The starting design is a 63-residue minibinder set against a Reelin domain-containing protein from Daphnia.

Target: MLDSSFALLLMDRIATVHSLVYGTPTENCQSMLPQHDNYLPQWMDPSPYNLSASIILDSTSNSSDQYNVTLIAERRRTFKGFFIQARSLTDHKIIGSFDPVKDPDVAKLIDCPGGTQIQVSDLQNAATHVINYPKSVVNFVWKPPANFEGKFYFEATVVAEYKVFWTGIETPPFNITKTGQ

Starting binder: MVDRNKISSYQMLRVYDARKDKFTPKQKKLKEDLLKTKEGGYFSFRELNKFFRKNFPEFYPKQ

Structure prediction before any mutation:
């Protein structure tokens, strides 16, 4: 049968679908909601994916502490895509920036514009997947904007399959004060 | 502190705003009525899962 010609056409369609899951486009920055045929997020209790973060104490006495941010799958779960940002708890605007990724074959950083009325000039403020191969854990280092004070949290969207994803996966809030962290 | 078994009305509103053009008028009213019960508050994941799978089944793949 014309399998080679039909297979090439079919592979083009498969590649087109896979390109929709390679890295998160910037139009999803504000909503963090995948444009996947209008499917809704899975609202499970708890999510099978955990987002956590912990402060990294600055040994050089710089005023800006960094945060280790980890997204991990539970049990026998994996994820193919993800999108991670930090947000101010006060107005939910995207804040801060990520350090260069440790494994650029797995993850990349993108520049998300700030909120709807105020531009955030921080670059590399969102982390996403490069390819949609199954993953069990990803880790990043993030730092707040210069002179930031207030409460913030990390947020993730995690994609297990094209039709199956979770949004609104959050860390507990963190607080940065003038006299301390 | 954020309760890990809950999701905020902010997060729900974000999803609703991104999908509302695809909802029927009945579904829009059901979602708006749900949001009124928790103005500025939180919803449990169990509460949301039950609500959405019952009233918005076409937006989820079959298990």
């Amino acid at each position: 049968m014309l399998d080679s010609s039909f297979a090439l056409l079919l592979m083009d369609r498969i590649a087109t679908v896979h390109s929709l899951v390679y890295g998160t486009p910037t139009e999803n920055c504000q909503s963090m909601l995948p444009q996947h045929d209008n499917y809704l997020p899975q609202w499970m209790d708890p999510s099978p994916y955990n987002l956590s973060a912990s402060i990294i104490l600055d040994s050089t006495s710089n005023s800006s502490d960094q945060y280790n941010v980890t997204l991990i799958a539970e049990r026998r779960r994996t994820f193919k895509g993800f999108f991670i940002q930090a947000r101010s708890l006060t107005d939910h605007k995207i804040i801060g920036s990520f350090d260069p990724v440790k494994d650029p074959d797995v993850a990349k950083l993108i520049d998300c514009p700030g909120g709807t009325q105020i531009q955030v000039s921080d670059l590399q403020n969102a982390a996403t997947h490069v390819i949609n191969y199954p993953k069990s854990v990803v880790n990043f280092v993030w730092k707040p904007p210069a002179n930031f004070e207030g409460k913030f949290y990390f947020e993730a969207t995690v994609v297990a399959e094209y039709k199956v994803f979770w949004t609104g996966i959050e860390t507990p809030p963190f607080n940065i004060t003038k006299t301390g962290q | 502190m954020v309760d890990r078994n809950k999701i905020s009305s902010y997060q729900m509103l974000r999803v609703y705003d991104a999908r509302k053009d695809k909802f029927t008028p009945k579904q829009k009213k059901l979602k708006e009525d749900l949001l009124k019960t928790k103005e500025g508050g939180y919803f449990s994941f169990r509460e949301l899962n039950k609500f959405f799978r019952k009233n918005f089944p076409e937006f989820y793949p079959k298990q």

The binder's first helix, third helix and tail gather around a target loop carrying L40 and W43, while the first helix also reaches the target's E155 and E170. All structures and outcomes here are computed, with a model's prediction rather than an assay deciding how each candidate fares.

From what the model says, L48→F in the third helix likely diminishes binding. Phenylalanine touches the target's W43 as leucine does, but binder N49 loses contact with that tryptophan and binder Y60 loses its hydrogen bond to it. The rigid ring may disturb its neighbors.

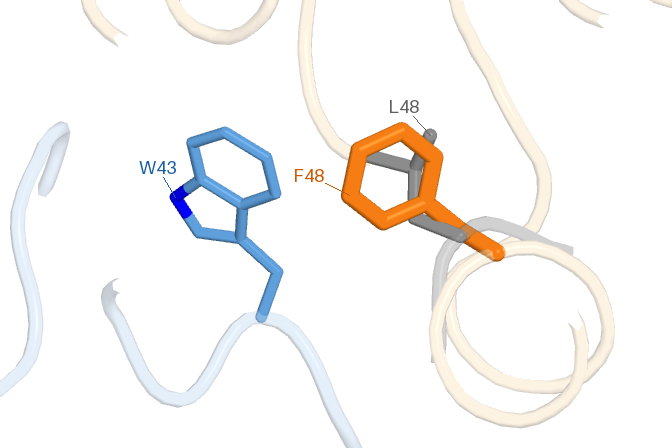
L48→F beside the target's W43, with the old side chain gray, the new one orange and target residues blue. Throughout, dashed lines are the polar contacts of just the one model drawn; a bond that most other predictions lack is treated as absent in the text.

As for F23→I, in a binder loop, the prediction is worse binding. F23 only grazes the target's L40, yet with isoleucine the model cannot place the binder reliably. So faint a contact does not explain the result.

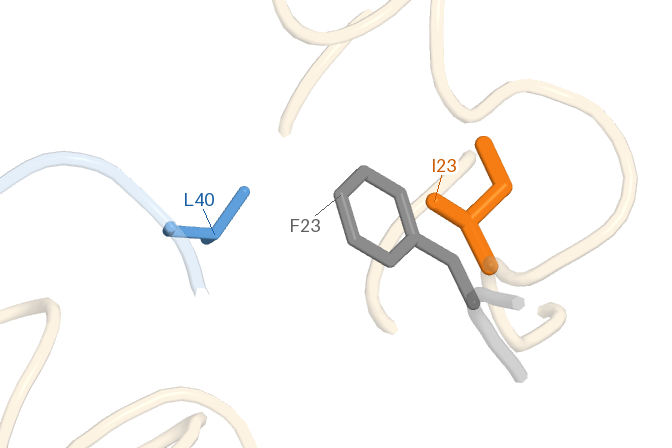
F23→I near the target's L40.

Adding R19→V and L48→F together should make binding much weaker. From the first helix, R19 lies against the target's L33, N38 and L40 and hydrogen bonds to the backbone of P34, N38 and Y39. Valine has neither that reach nor those donors, and the pose becomes uncertain. Since L48→F alone costs less, losing the arginine probably adds to the damage.

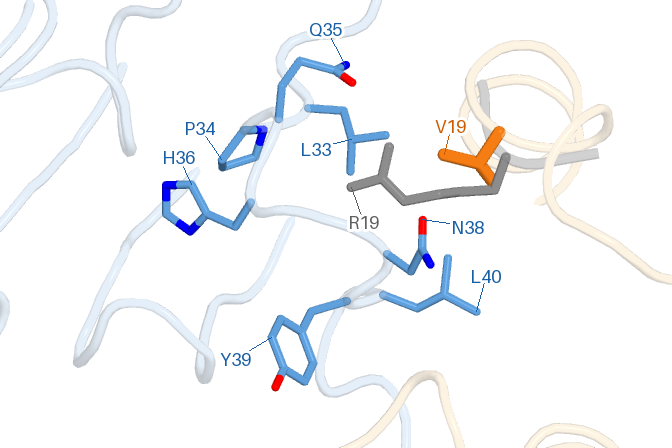
R19→V beside the target loop from L33 to L40.

Following L48→W, the target is expected to be bound worse than by the running best, still the starting design. The new tryptophan keeps no consistent hold on the target, and binder I7 also loses the target's W43, although M12 and Y16 gain it. Both aromatics tried here seem too bulky.

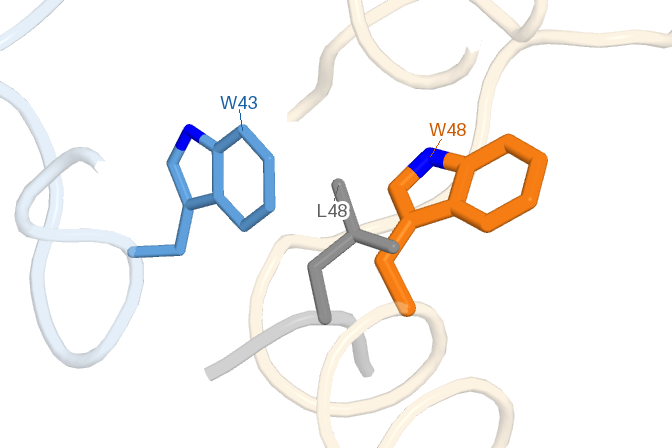
L48→W beside the target's W43.

Applied to the third helix, R46→E with R53→M is predicted to be neutral for binding. R46 only brushes the target's D45, and glutamate makes no lasting contact. Position 53 trades a hydrogen bond to the target's Q42 for nonpolar contact with M44.

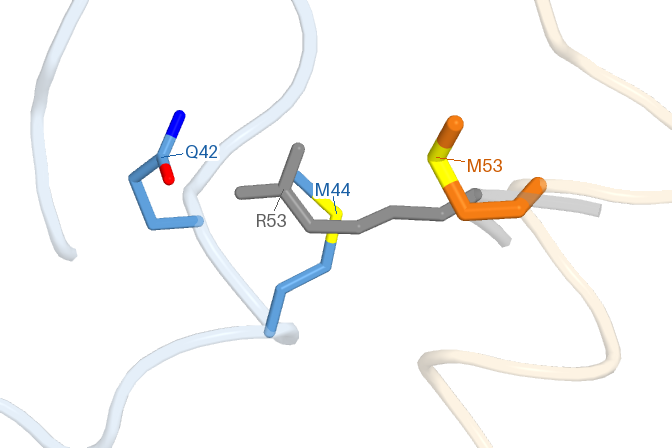
R53→M with the target's Q42 and M44.

The computed effect of R53→S on binding is neutral too. Serine gives up the bond to the target's Q42 and scarcely reaches M44, suggesting that this hydrogen bond contributes little.

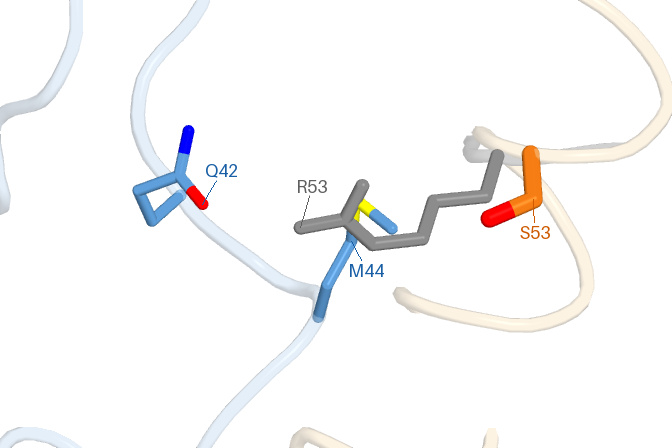
R53→S with the target's Q42 and M44.

From what the model says, Y10→N with V15→T in the first helix likely diminishes binding. Y10 rests against the target's H92, and V15 nestles among its L33, P41 and W43. With both replaced, no dependable pose emerges. A lost ring or a hydroxyl in greasy surroundings could be responsible.

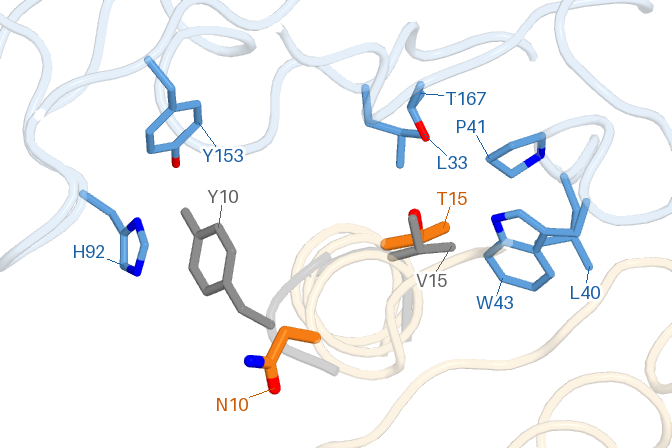
Y10→N and V15→T with target residues including H92, L33, P41 and W43.

As for Y10→T alone, the binder is predicted to bind worse. Threonine falls short of the target's H92, and binder R14 loses its hydrogen bond to the backbone of the target's S31. Small polar side chains appear to be poor substitutes for this ring.

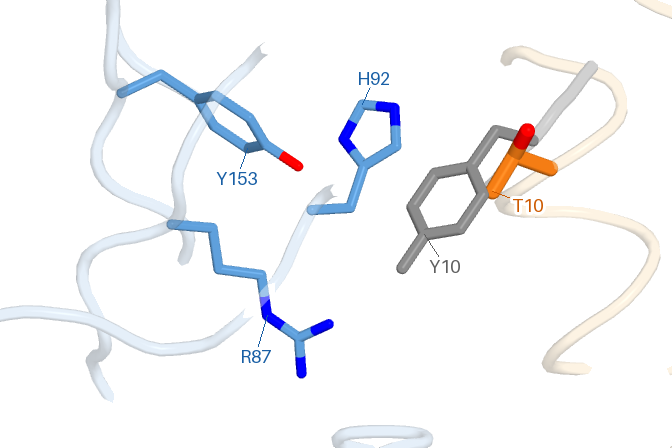
Y10→T with the target's R87, H92 and Y153.

Adding F59→V to the binder's tail should make binding weaker. F59 lies against the target's N38 and L40 and shares a backbone hydrogen bond with L40. Valine could in principle keep that bond, but the model loses confidence in the complex, so the ring may help seat the tail.

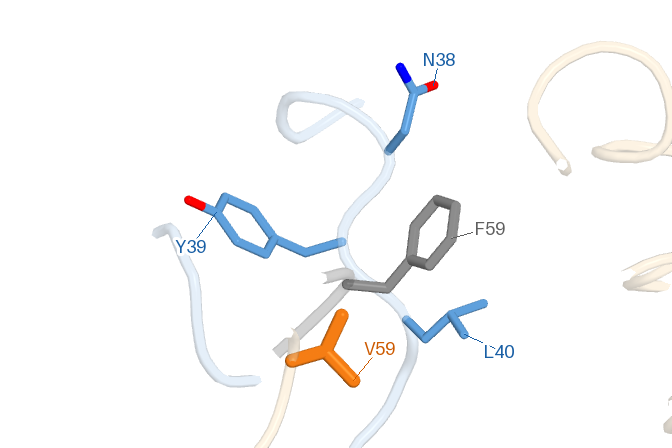
F59→V laid onto the earlier design's pose, with the target's N38, Y39 and L40.

Following F52→W in the third helix and F56→L in the loop beyond, the target is expected to be bound worse than by the running best. Both phenylalanines touch the target's L40. Tryptophan keeps only the contact with the target's W43, leucine drifts away, and binder R19 also leaves L40. Thinner cover over that leucine is a plausible cause.

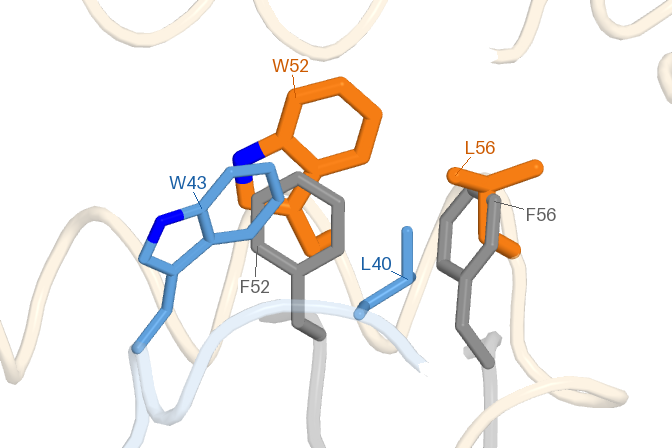
F52→W and F56→L with the target's L40 and W43.

Applied together, A18→F in the first helix and R53→Q are predicted to be neutral for binding. The ring extends alanine's contact with the target's L33 to P34, but binder R19 loses L33, and glutamine drops the bond to the target's Q42. There seems to be room at position 18, with no evident reward for filling it.

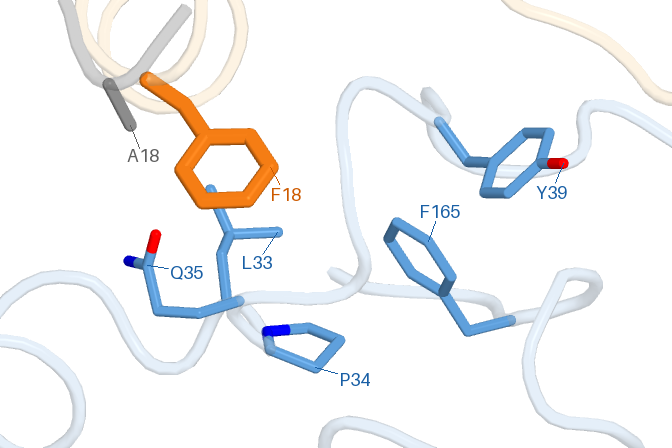
A18→F with target residues including L33, P34 and Y39.

The computed effect of R46→T with L48→M on binding is favorable, and this candidate becomes the running best. Threonine gives up arginine's faint contact with the target's D45, while methionine stays against its W43. A flexible chain may fit there better than leucine or the aromatics, but the contacts show no clear gain, and neither change is tested alone.

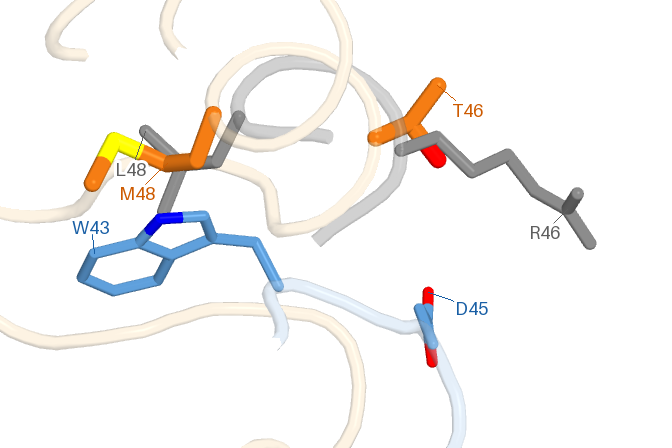
R46→T and L48→M with the target's W43 and D45.

From what the model says, Y60→M in the tail likely has no effect on binding, so the running best stands. Tyrosine touches the target's L40 and hydrogen bonds to W43 and the backbone of P41. Methionine forgoes those bonds but lies against both L40 and W43, and that nonpolar contact apparently compensates.

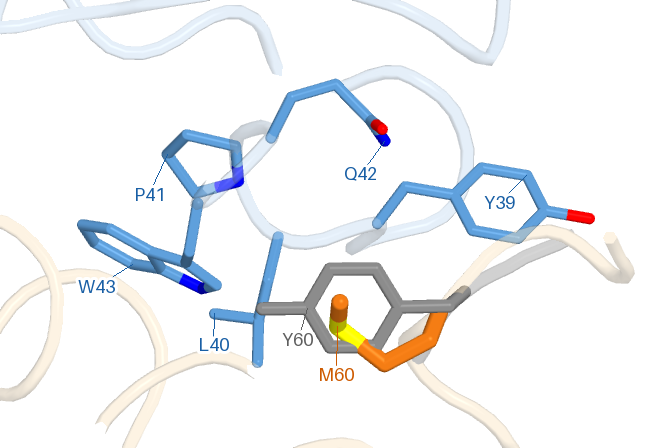
Y60→M beside the target loop from Y39 to W43.

As for R14→M in the first helix, the binder is predicted to bind far worse. R14 forms a salt bridge with the target's E155 and hydrogen bonds to the backbone of Q30 and S31. Methionine can do neither, and the binder's placement becomes unreliable. Those polar links seem to outweigh any repulsion from the target's nearby R87.

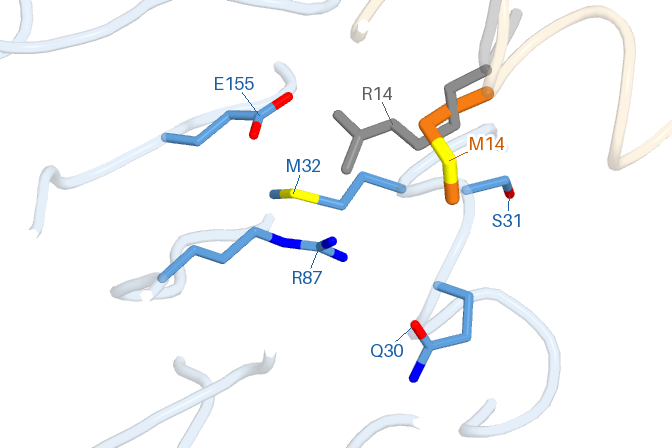
R14→M with target residues including Q30, S31, R87 and E155.

Adding F45→L to the third helix should make binding tighter, and the change is carried forward. Phenylalanine spreads across the target's W43, M44 and D45, whereas leucine touches only W43. The smaller side chain may settle more comfortably there, though the contacts alone do not explain the gain.

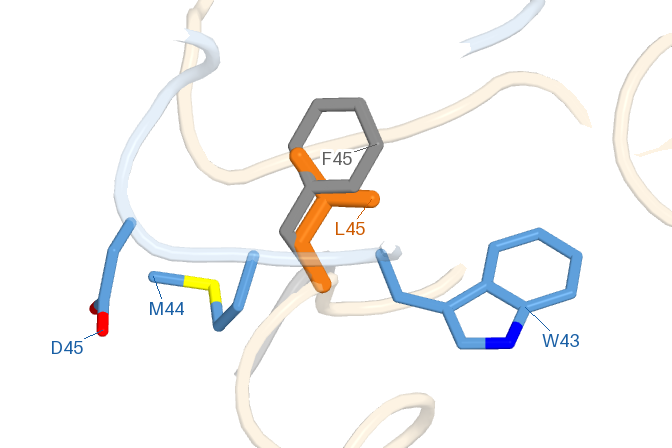
F45→L with the target's W43, M44 and D45.

Following T46→K and F52→W, the target is expected to be bound better than by the running best, and both changes stay. Lysine just reaches the target's D45, which threonine does not, offering a complementary charge. Tryptophan this time keeps phenylalanine's contacts with the target's L40 and W43, using a broader ring. Either change could help. F56→L may explain the earlier setback with W52, but the surrounding sequence also differs.

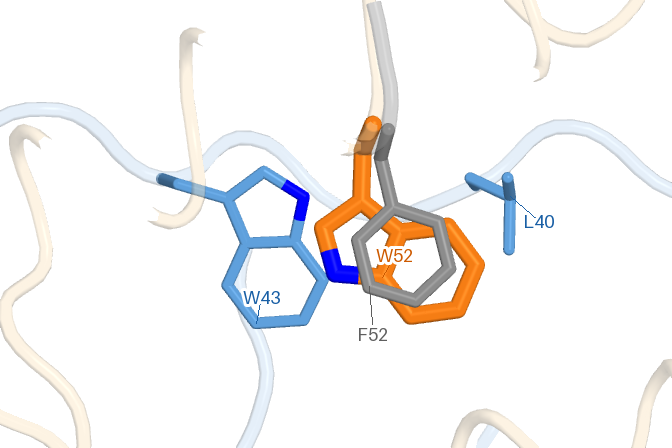
F52→W with the target's L40 and W43.

Applied to this binder, V15→E with Y60→N is predicted to be strongly detrimental to binding. Glutamate keeps valine's contact with the target's W43 and swaps P41 for L33, putting a charge in nonpolar surroundings. Asparagine loses tyrosine's hydrogen bonds and, unlike methionine, hardly meets the target's L40. Both plausibly hurt, and neither is kept.

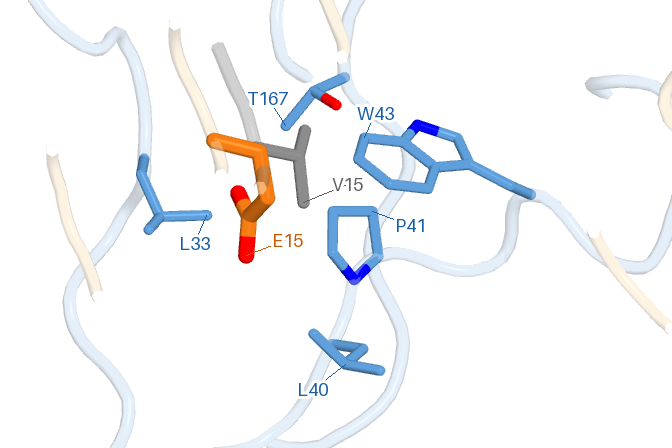
V15→E with target residues including L33, P41 and W43.

The best design overall carries F45→L, R46→K, L48→M and F52→W, all in the third helix. It is predicted to bind far better than the start, with a confidently modelled interface.

Final binder: MVDRNKISSYQMLRVYDARKDKFTPKQKKLKEDLLKTKEGGYFSLKEMNKFWRKNFPEFYPKQ

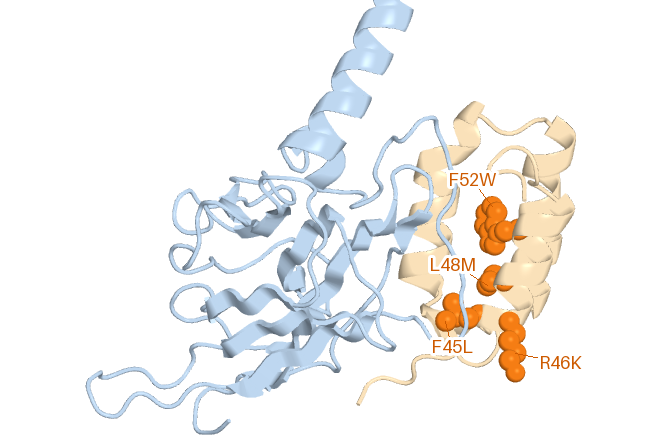
The whole final complex, with the target pale blue, the binder pale orange and side chains that differ from the start as orange spheres.

For this target, the predictions favor a close nonpolar fit around its L40 and W43. On the binder, that means leucine at 45, methionine at 48, aromatics at 52, 56 and 59, and tyrosine or methionine at 60, with valine at 15 nearby. The evidence for 15, 48, 52 and 56 rests partly or wholly on paired changes.

The predictions also favor keeping the binder's R14 for the target's E155 and nearby backbone, R19 for the backbone of the target loop, Y10 against the target's H92, and F23 despite its minimal contact. Binder positions 18, 46 and 53 look more forgiving. The changes to avoid are aromatics at 48, removal of either anchoring arginine, smaller replacements for the rings at 10, 23 and 59, and probably polar or charged side chains at 15 and small polar ones at 60.